A nanobody against Regulator of nucleoside diphosphate kinase

The starting design is a 120-residue nanobody that sits with all three of its binding loops, the CDRs, against Regulator of nucleoside diphosphate kinase from Flavobacteriaceae.

Target sequence: MKYDVIIIEKVEYELLKRIVSMAHYYKDSTYRASIEKLRNELDLAKIVSEKKMPKDVVRFNSKVEIATPFSVNKTYQIVTPDQSNIKENKVSILAPMGLALFGYAQGDEVEWEFPTGKNSIKIIGVEQIPKAIKI

Starting design: QLQLVESGGGLVQPGGSLRLSCAASGFTFSVYAMAWVRQPHGKGLEYIAQISGFNGSTYYSDSVKGRFTISRDNAKNTLYLQMNSLKPEDTAMYYCAKSFSEGEGDFDYKGQGTQVTVSS

Computed backbone of the complex, before any changes:
Amino acid sequence: MKYDVIIIEKVEYELLKRIVSMAHYYKDSTYRASIEKLRNELDLAKIVSEKKMPKDVVRFNSKVEIATPFSVNKTYQIVTPDQSNIKENKVSILAPMGLALFGYAQGDEVEWEFPTGKNSIKIIGVEQIPKAIKI
Amino acid sequence: QLQLVESGGGLVQPGGSLRLSCAASGFTFSVYAMAWVRQPHGKGLEYIAQISGFNGSTYYSDSVKGRFTISRDNAKNTLYLQMNSLKPEDTAMYYCAKSFSEGEGDFDYKGQGTQVTVSS
């Protein structure tokens, strides 16, 4: 993680805290561990003004281009759960991929457990999109 | 142990209906998008339907849109495909697939499949 901690704007911090707090309790310890990891990272997060937000950090509404072991570069937009859209590649922040990418930056590598074994996902690019989410 | 077990295939006449089921285990079913893909004998895989884990967003290929309905029961870890107005062209092995994203067509595991044969 390029910045060592999550760097987040205050309104998005409050939104993400609410979303994570409303995540359903699941029996699967792996998913629960991912939610708790993000919760702990938010406790250590650096809250900054919008002007001080790094432009290369994955945040709400970011379009994120990744490279996978399948050699297919693909772009996803990180959104709130209610905004998920399969055809538009809008990925919920609560989906396993959303949890894994949030707070990372362009050039970072994120470890991912595929059914075929562990591999890494490389963040090739981050594009910030003006918010569609009401504050 | 990640498992996807399809069932409900069989022989059906043109115009008929079938409902496929997929029992999932070994992962948190409710947070992954799930898909149906099919493979006609001697041909490649066709991605035909996908459903989100979070808001019920769906995708259908043009070949099945309006005839097939994907659904899921997160409490039972089960994915469904209701197939109506079946055609001989729908004859294929049908696979349940797990997506690694909420994105279109991004699957990283599929089951063993169930055969659907549409013949007069």
């Amino acid at each position: 993680m390029k910045y060592d901690v999550i760097i987040i704007e205050k309104v998005e911090y409050e939104l993400l805290k609410r979303i994570v707090s409303m995540a359903h309790y699941y029996k699967d310890s792996t998913y629960r561990a991912s939610i708790e990891k993000l919760r702990n990272e938010l406790d250590l997060a650096k809250i900054v003004s919008e002007k001080k937000m790094p432009k290369d950090v994955v945040r709400f509404n970011s379009k994120v281009e990744i490279a996978t072991p399948f050699s297919v570069n693909k772009t996803y937009q990180i959104v709130t759960p209610d905004q998920s859209n399969i055809k538009e590649n809008k990925v919920s922040i609560l989906a396993p991929m959303g949890l894994a990418l949030f707070g990372y930056a362009q050039g970072d590598e994120v470890e991912w457990e595929f059914p075929t074994g562990k591999n890494s996902i490389k963040i090739i690019g981050v594009e910030q999109i003006p918010k569609a989410i009401k504050i | 142990q990640l498992q996807l077990v399809e069932s409900g295939g069989g022989l059906v006449q043109p115009g008929g209906s079938l409902r496929l089921s997929c029992a999932a285990s070994g992962f948190t079913f409710s947070v992954y998008a799930m898909a149906w893909v099919r493979q006609p004998h001697g041909k490649g895989l066709e991605y035909i339907a996908q459903i989100s884990g979070f808001n019920g967003s769906t995708y259908y290929s043009d070949s099945v849109k309006g005839r097939f309905t994907i659904s899921r029961d997160n409490a039972k870890n089960t994915l469904y495909l209701q197939m109506n107005s079946l055609k001989p062209e729908d004859t294929a092995m049908y696979y349940c697939a797990k997506s690694f994203s909420e994105g279109e067509g991004d699957f990283d595991y599929k089951g063993q499949g169930t055969q659907v044969t549409v013949s007069s």

Residues are numbered sequentially along each chain, not by an antibody scheme. All structures and binding changes are computed predictions, unconfirmed by measurement.

In CDR1, binder T28, V31 and Y32 meet a patch formed by target Y26, D28, Y31 and P96. In CDR2, binder S52 rests on target I86, while binder F54 lies against target P81, S92, L94 and A95. CDR3 stretches from target I86 across the strand residues K74, Y76 and V91 to M97, F114 and P115. Each trial makes one swap in the reference, meaning the best design so far, and is judged against it.

Trial 1 is I51W in CDR2, where the isoleucine only grazes target I86. If the binder is given this swap, it is predicted to bind far worse. No reliable pose emerges, so there are no new contacts to read. This position usually faces into the nanobody's own fold, and tryptophan's bulk may distort the loop from within.

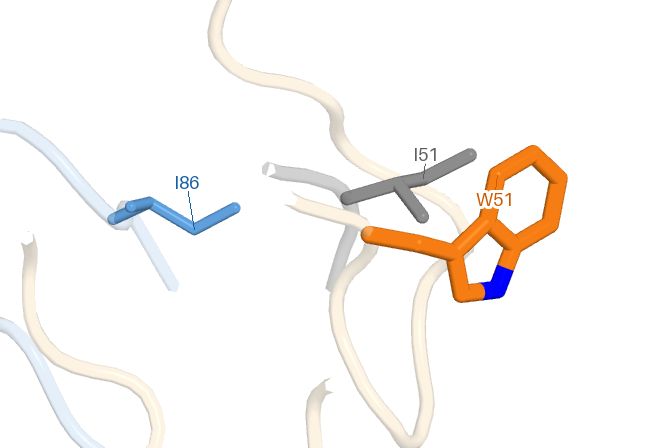
Binder swap I51W beside target I86, with the old side chain gray, the new one orange and the target blue. These views use one predicted model apiece and draw its polar contacts as dashes; the text goes by what most predictions agree on, which may be fewer bonds.

Trial 2 is F27E in CDR1, where the phenylalanine brushes target D28. With this swap, the modelled association seems to deteriorate sharply, and the binder cannot be placed with confidence. An aromatic ring here commonly anchors CDR1. Glutamate may remove that support while bringing a negative charge near the target's aspartate.

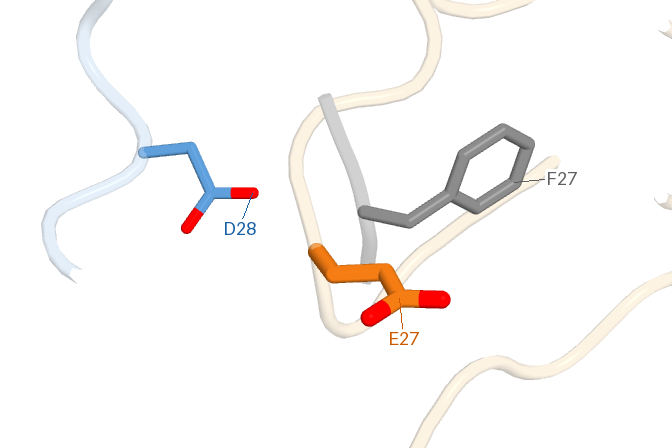
Binder swap F27E beside target D28.

Trial 3 is F100L in CDR3, where the ring nestles against target F70, M97 and F114. Predicted affinity goes down. Leucine keeps target M97 and reaches W112 but leaves both phenylalanines, and binder D106 loses its salt bridge to target K74 and its packing against Y76. The smaller, branched side chain probably seats the loop differently.

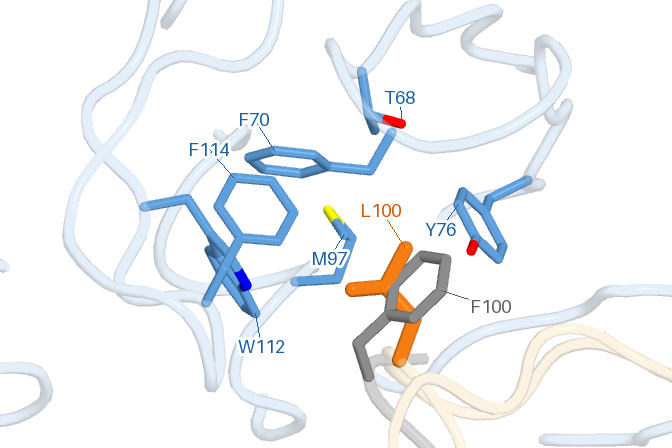
Binder swap F100L among target F70, M97, W112 and F114.

Trial 4 is G103L, at a CDR3 glycine that skims target K74, Y76, I86, N89 and V91. Given leucine here, the binder is expected to bind worse. The new side chain does meet target K74, Y76 and N89, but binder E104 loses its backbone hydrogen bonds to target K74 and I86, and binder S101 leaves target M97. The added packing apparently costs the loop its close backbone fit.

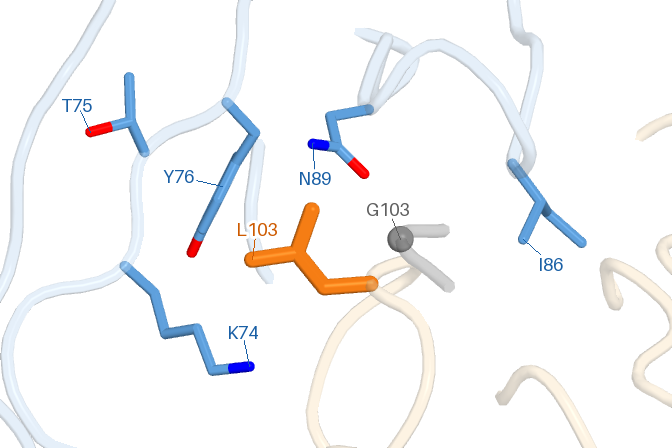
Binder swap G103L with target K74, T75, Y76, I86 and N89.

Trial 5, G103Y, puts an aromatic ring at that same lightly touching glycine. With it, the predicted association deteriorates greatly, leaving no trustworthy pose. Together with the leucine result, this suggests that the position has little room, or needs a backbone shape that glycine adopts most easily.

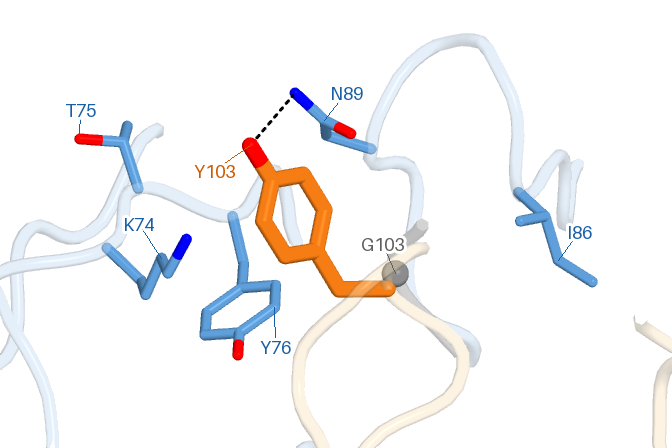
Binder swap G103Y with target K74, T75, Y76, I86 and N89.

Trial 6 is E102D, shortening a CDR3 side chain that lies against target V91. Computed affinity stays about level, and the swap is not kept. Aspartate still touches V91 and carries the same charge, which may be why one carbon less matters little.

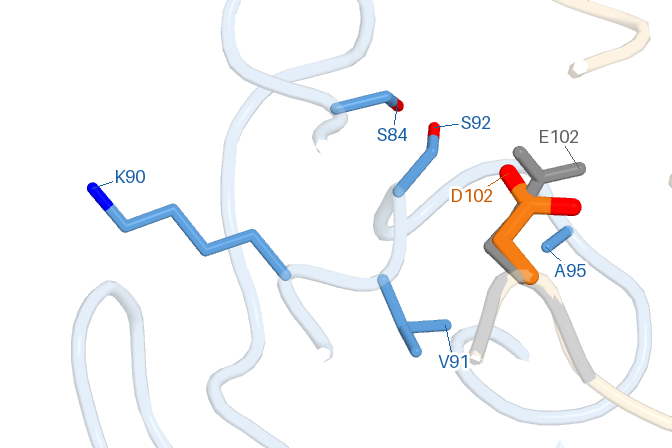
Binder swap E102D with target S84, K90, V91, S92 and A95.

Trial 7 is D106A in CDR3. The aspartate sits against target K74 and Y76, forming a salt bridge with the first and a hydrogen bond with the second. With alanine instead, the binder is predicted to bind far worse. Its placement becomes uncertain, plausibly because a methyl group can supply neither polar link.

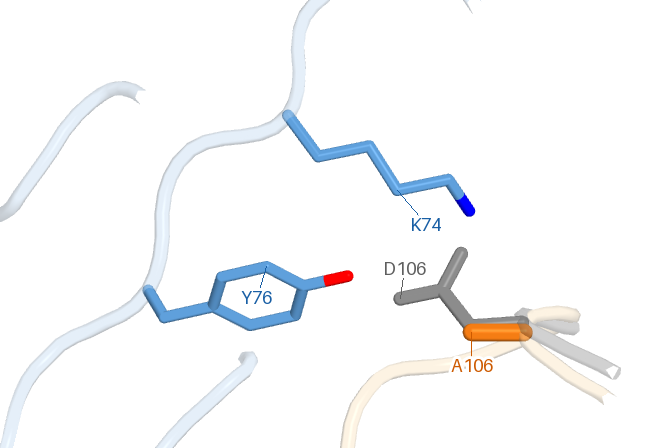
Binder swap D106A beside target K74 and Y76.

Trial 8 is S101H, at a CDR3 serine tucked against target Y76 and M97. With this swap, the computed association seems to weaken severely, and no dependable pose is found. Histidine's ring may be too large for the space that serine fills.

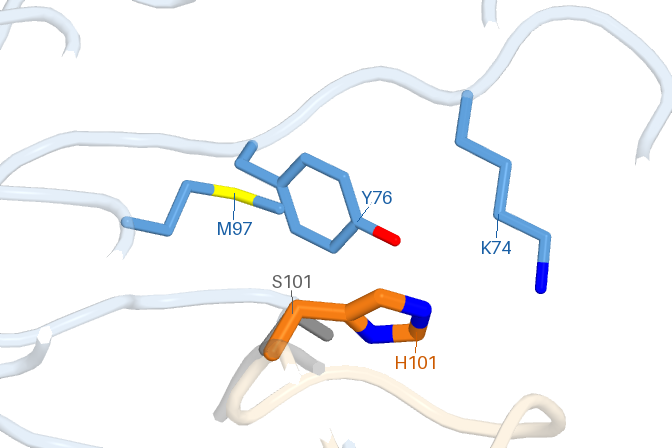
Binder swap S101H beside target Y76 and M97.

Trial 9, still on the starting design, is S52N, where the CDR2 serine rests on target I86. Predicted affinity goes up, and S52N enters the reference. Asparagine keeps the I86 contact and adds a hydrogen bond to target S84. Binder E102 also gains a hydrogen bond to the backbone of target S92 and a contact with A95. The longer amide probably reaches a polar partner that serine cannot, without sacrificing packing.

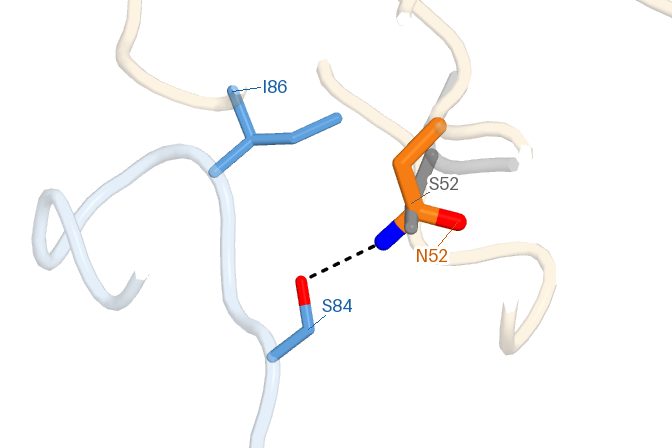
Binder swap S52N beside target S84 and I86.

Trial 10 is D106G. In the new reference, the aspartate still has its salt bridge to target K74 and hydrogen bond to Y76. If the binder is given glycine here, it is expected to bind far worse. The position loses all steady contact with the target, although binder S101 picks up a hydrogen bond to target Y76. As with alanine, the missing carboxylate is the likeliest cause.

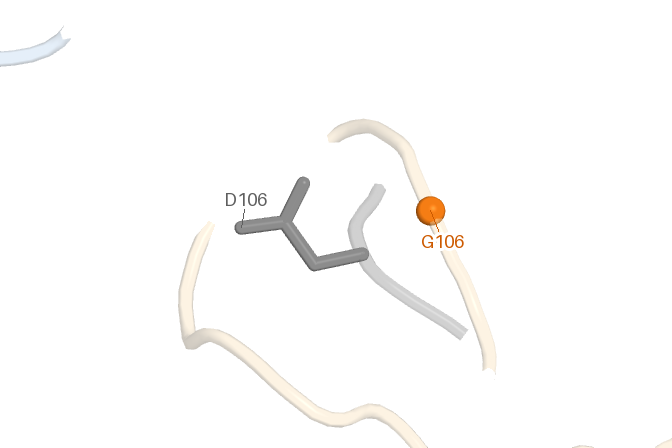
Binder swap D106G, with the old binder laid onto the new pose.

Trial 11 is S101G, removing the side chain that meets target Y76 and M97. With this swap, the modelled association seems to deteriorate. Glycine only just reaches M97, and binder E104 loses its backbone hydrogen bond to target K74. Serine may both fill a small space and keep the loop from becoming too flexible.

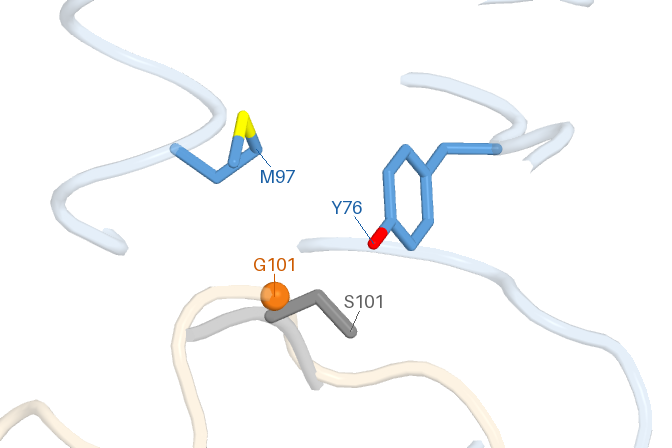
Binder swap S101G beside target Y76 and M97.

Trial 12 repeats S101H, now with N52 in the binder and the serine still against target Y76 and M97. Predicted affinity falls. This time there is a pose to inspect: histidine touches Y76 but not M97, binder D106 loses its packing and salt bridge with target K74, and binder Y59 leaves target K87. Since glycine also fares worse, the site seems suited to something of serine's size.

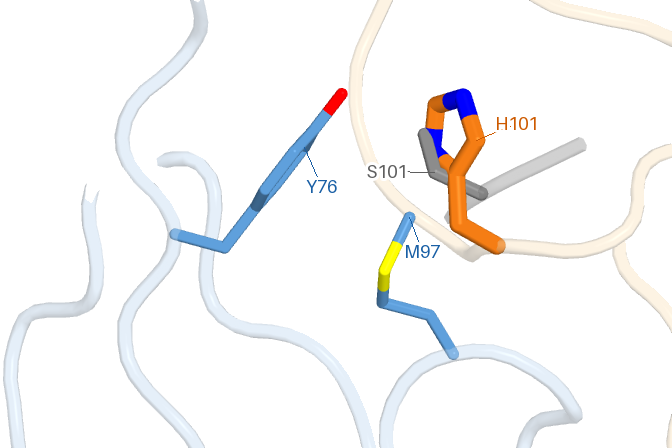
Binder swap S101H with target Y76 and M97.

Trial 13 is Y59H, just past CDR2, where the tyrosine leans on target I86 and K87. Given this swap, the binder is predicted to bind better, and Y59H joins S52N in the reference. Histidine touches the same residues, so the contacts do not explain the gain. Its smaller ring might simply fit this helical stretch more comfortably.

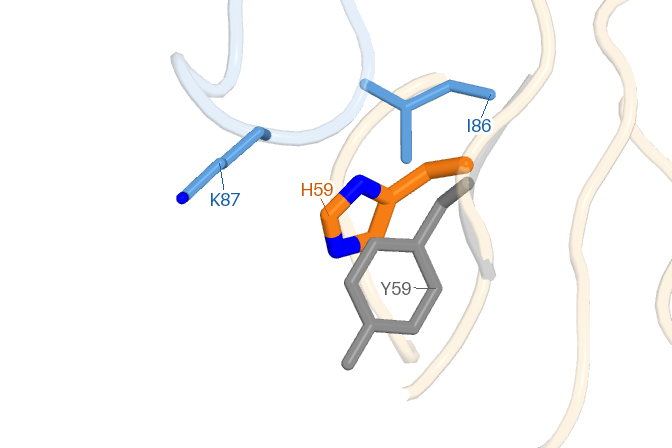
Binder swap Y59H beside target I86 and K87.

Trial 14 is E102L. The glutamate now lies against target V91 and A95 and hydrogen-bonds to the backbone of S92. With leucine, the predicted association deteriorates steeply, and the binder has no convincing placement. The hydrophobic neighbours may mislead here: leucine's side chain cannot hydrogen-bond, and the earlier tolerance of aspartate suggests that the acidic group matters.

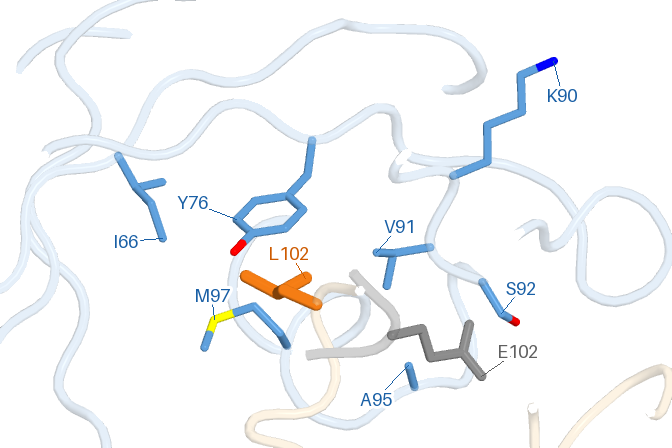
Binder swap E102L among target residues including V91, S92 and A95.

Trial 15 is A33S, at the end of CDR1, where the alanine has no lasting contact with the target. Computed affinity rises, and A33S is carried forward with S52N and Y59H. Serine makes only a glancing contact with target I86, too little to explain the result. Its hydroxyl might help settle the neighbouring loops.

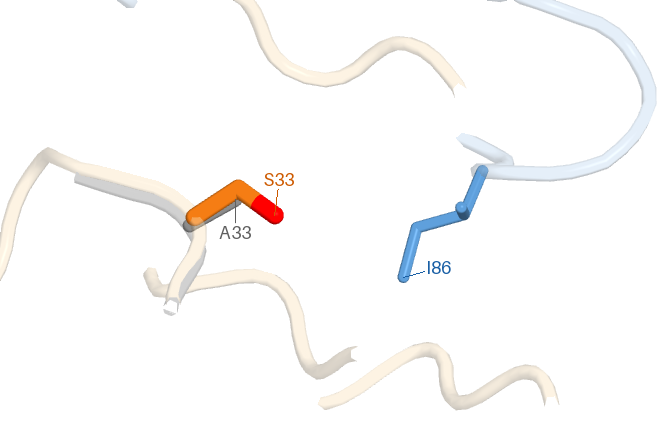
Binder swap A33S beside target I86.

Trial 16 is F100M. In the current reference, the ring presses against target T68, M97 and F114. If the binder is given methionine here, it is expected to bind far worse. Methionine retains M97 and F114 but loses T68. With leucine also falling short, hydrophobicity alone seems insufficient, and the broad, rigid ring probably matters.

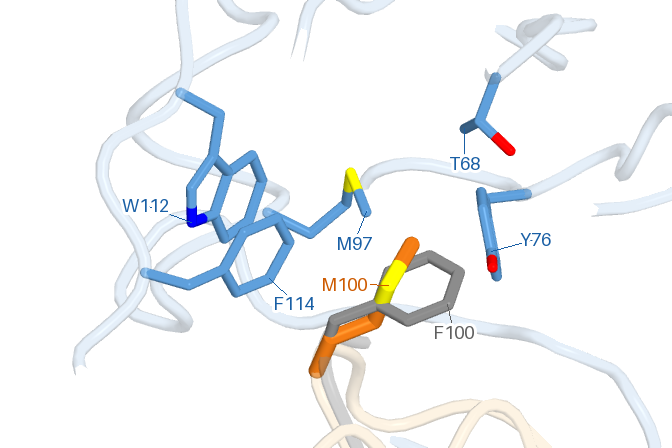
Binder swap F100M among target T68, Y76, M97, W112 and F114.

Trial 17 is V31F in CDR1, where the valine fits against target Y26, Y31 and P96. With this swap, the modelled association seems to weaken. Phenylalanine keeps target P96 but trades the tyrosines for T30 and W112. Binder S30 and Y32 gain hydrogen bonds to target D28 and the E113 backbone, respectively, yet binder T28 loses its hold on target D28, and binder F54 replaces Y32 against target P96. The larger side chain appears to push CDR1 into a less favorable arrangement.

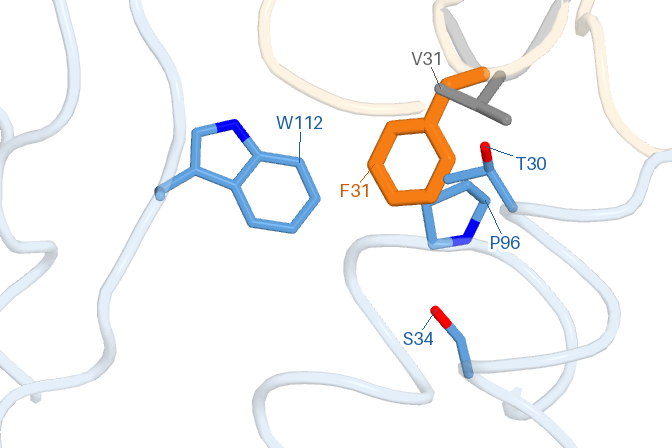
Binder swap V31F with target T30, S34, P96 and W112, the old binder laid onto the new pose.

The best design overall carries A33S, S52N and Y59H. It is predicted to bind far better than the start, and its interface is modelled with confidence.

Final design: QLQLVESGGGLVQPGGSLRLSCAASGFTFSVYSMAWVRQPHGKGLEYIAQINGFNGSTHYSDSVKGRFTISRDNAKNTLYLQMNSLKPEDTAMYYCAKSFSEGEGDFDYKGQGTQVTVSS

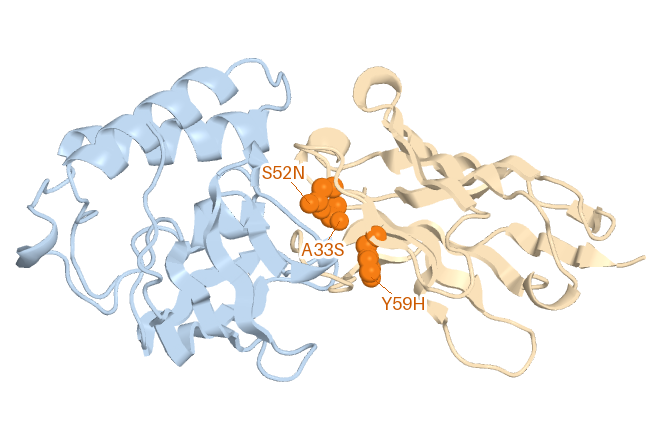
The whole final complex, with the target pale blue, the binder pale orange and the side chains that differ from the start as orange spheres.

For this target, the predictions favor keeping the chemistry of the binder's CDR3. That means an aromatic ring at 100 against target M97 and F114, a small serine at 101, an acidic residue at 102 near target V91 and S92, glycine at 103 beside the backbone hydrogen bonds of binder E104, and aspartate at 106 for target K74 and Y76. They also favor retaining binder F27, V31 and I51, though each is compared with only one alternative.

The predicted gains come from modest polar swaps around target I86: asparagine at binder 52 to reach target S84, histidine at binder 59 and serine at binder 33. The predictions argue against adding bulk at binder 31, 51, 101 or 103, trimming 101 to glycine, giving up the ring at 27 or 100, or removing the acid at 102 or 106. New contacts seem most useful when they leave the existing hydrogen bonds and salt bridge in place.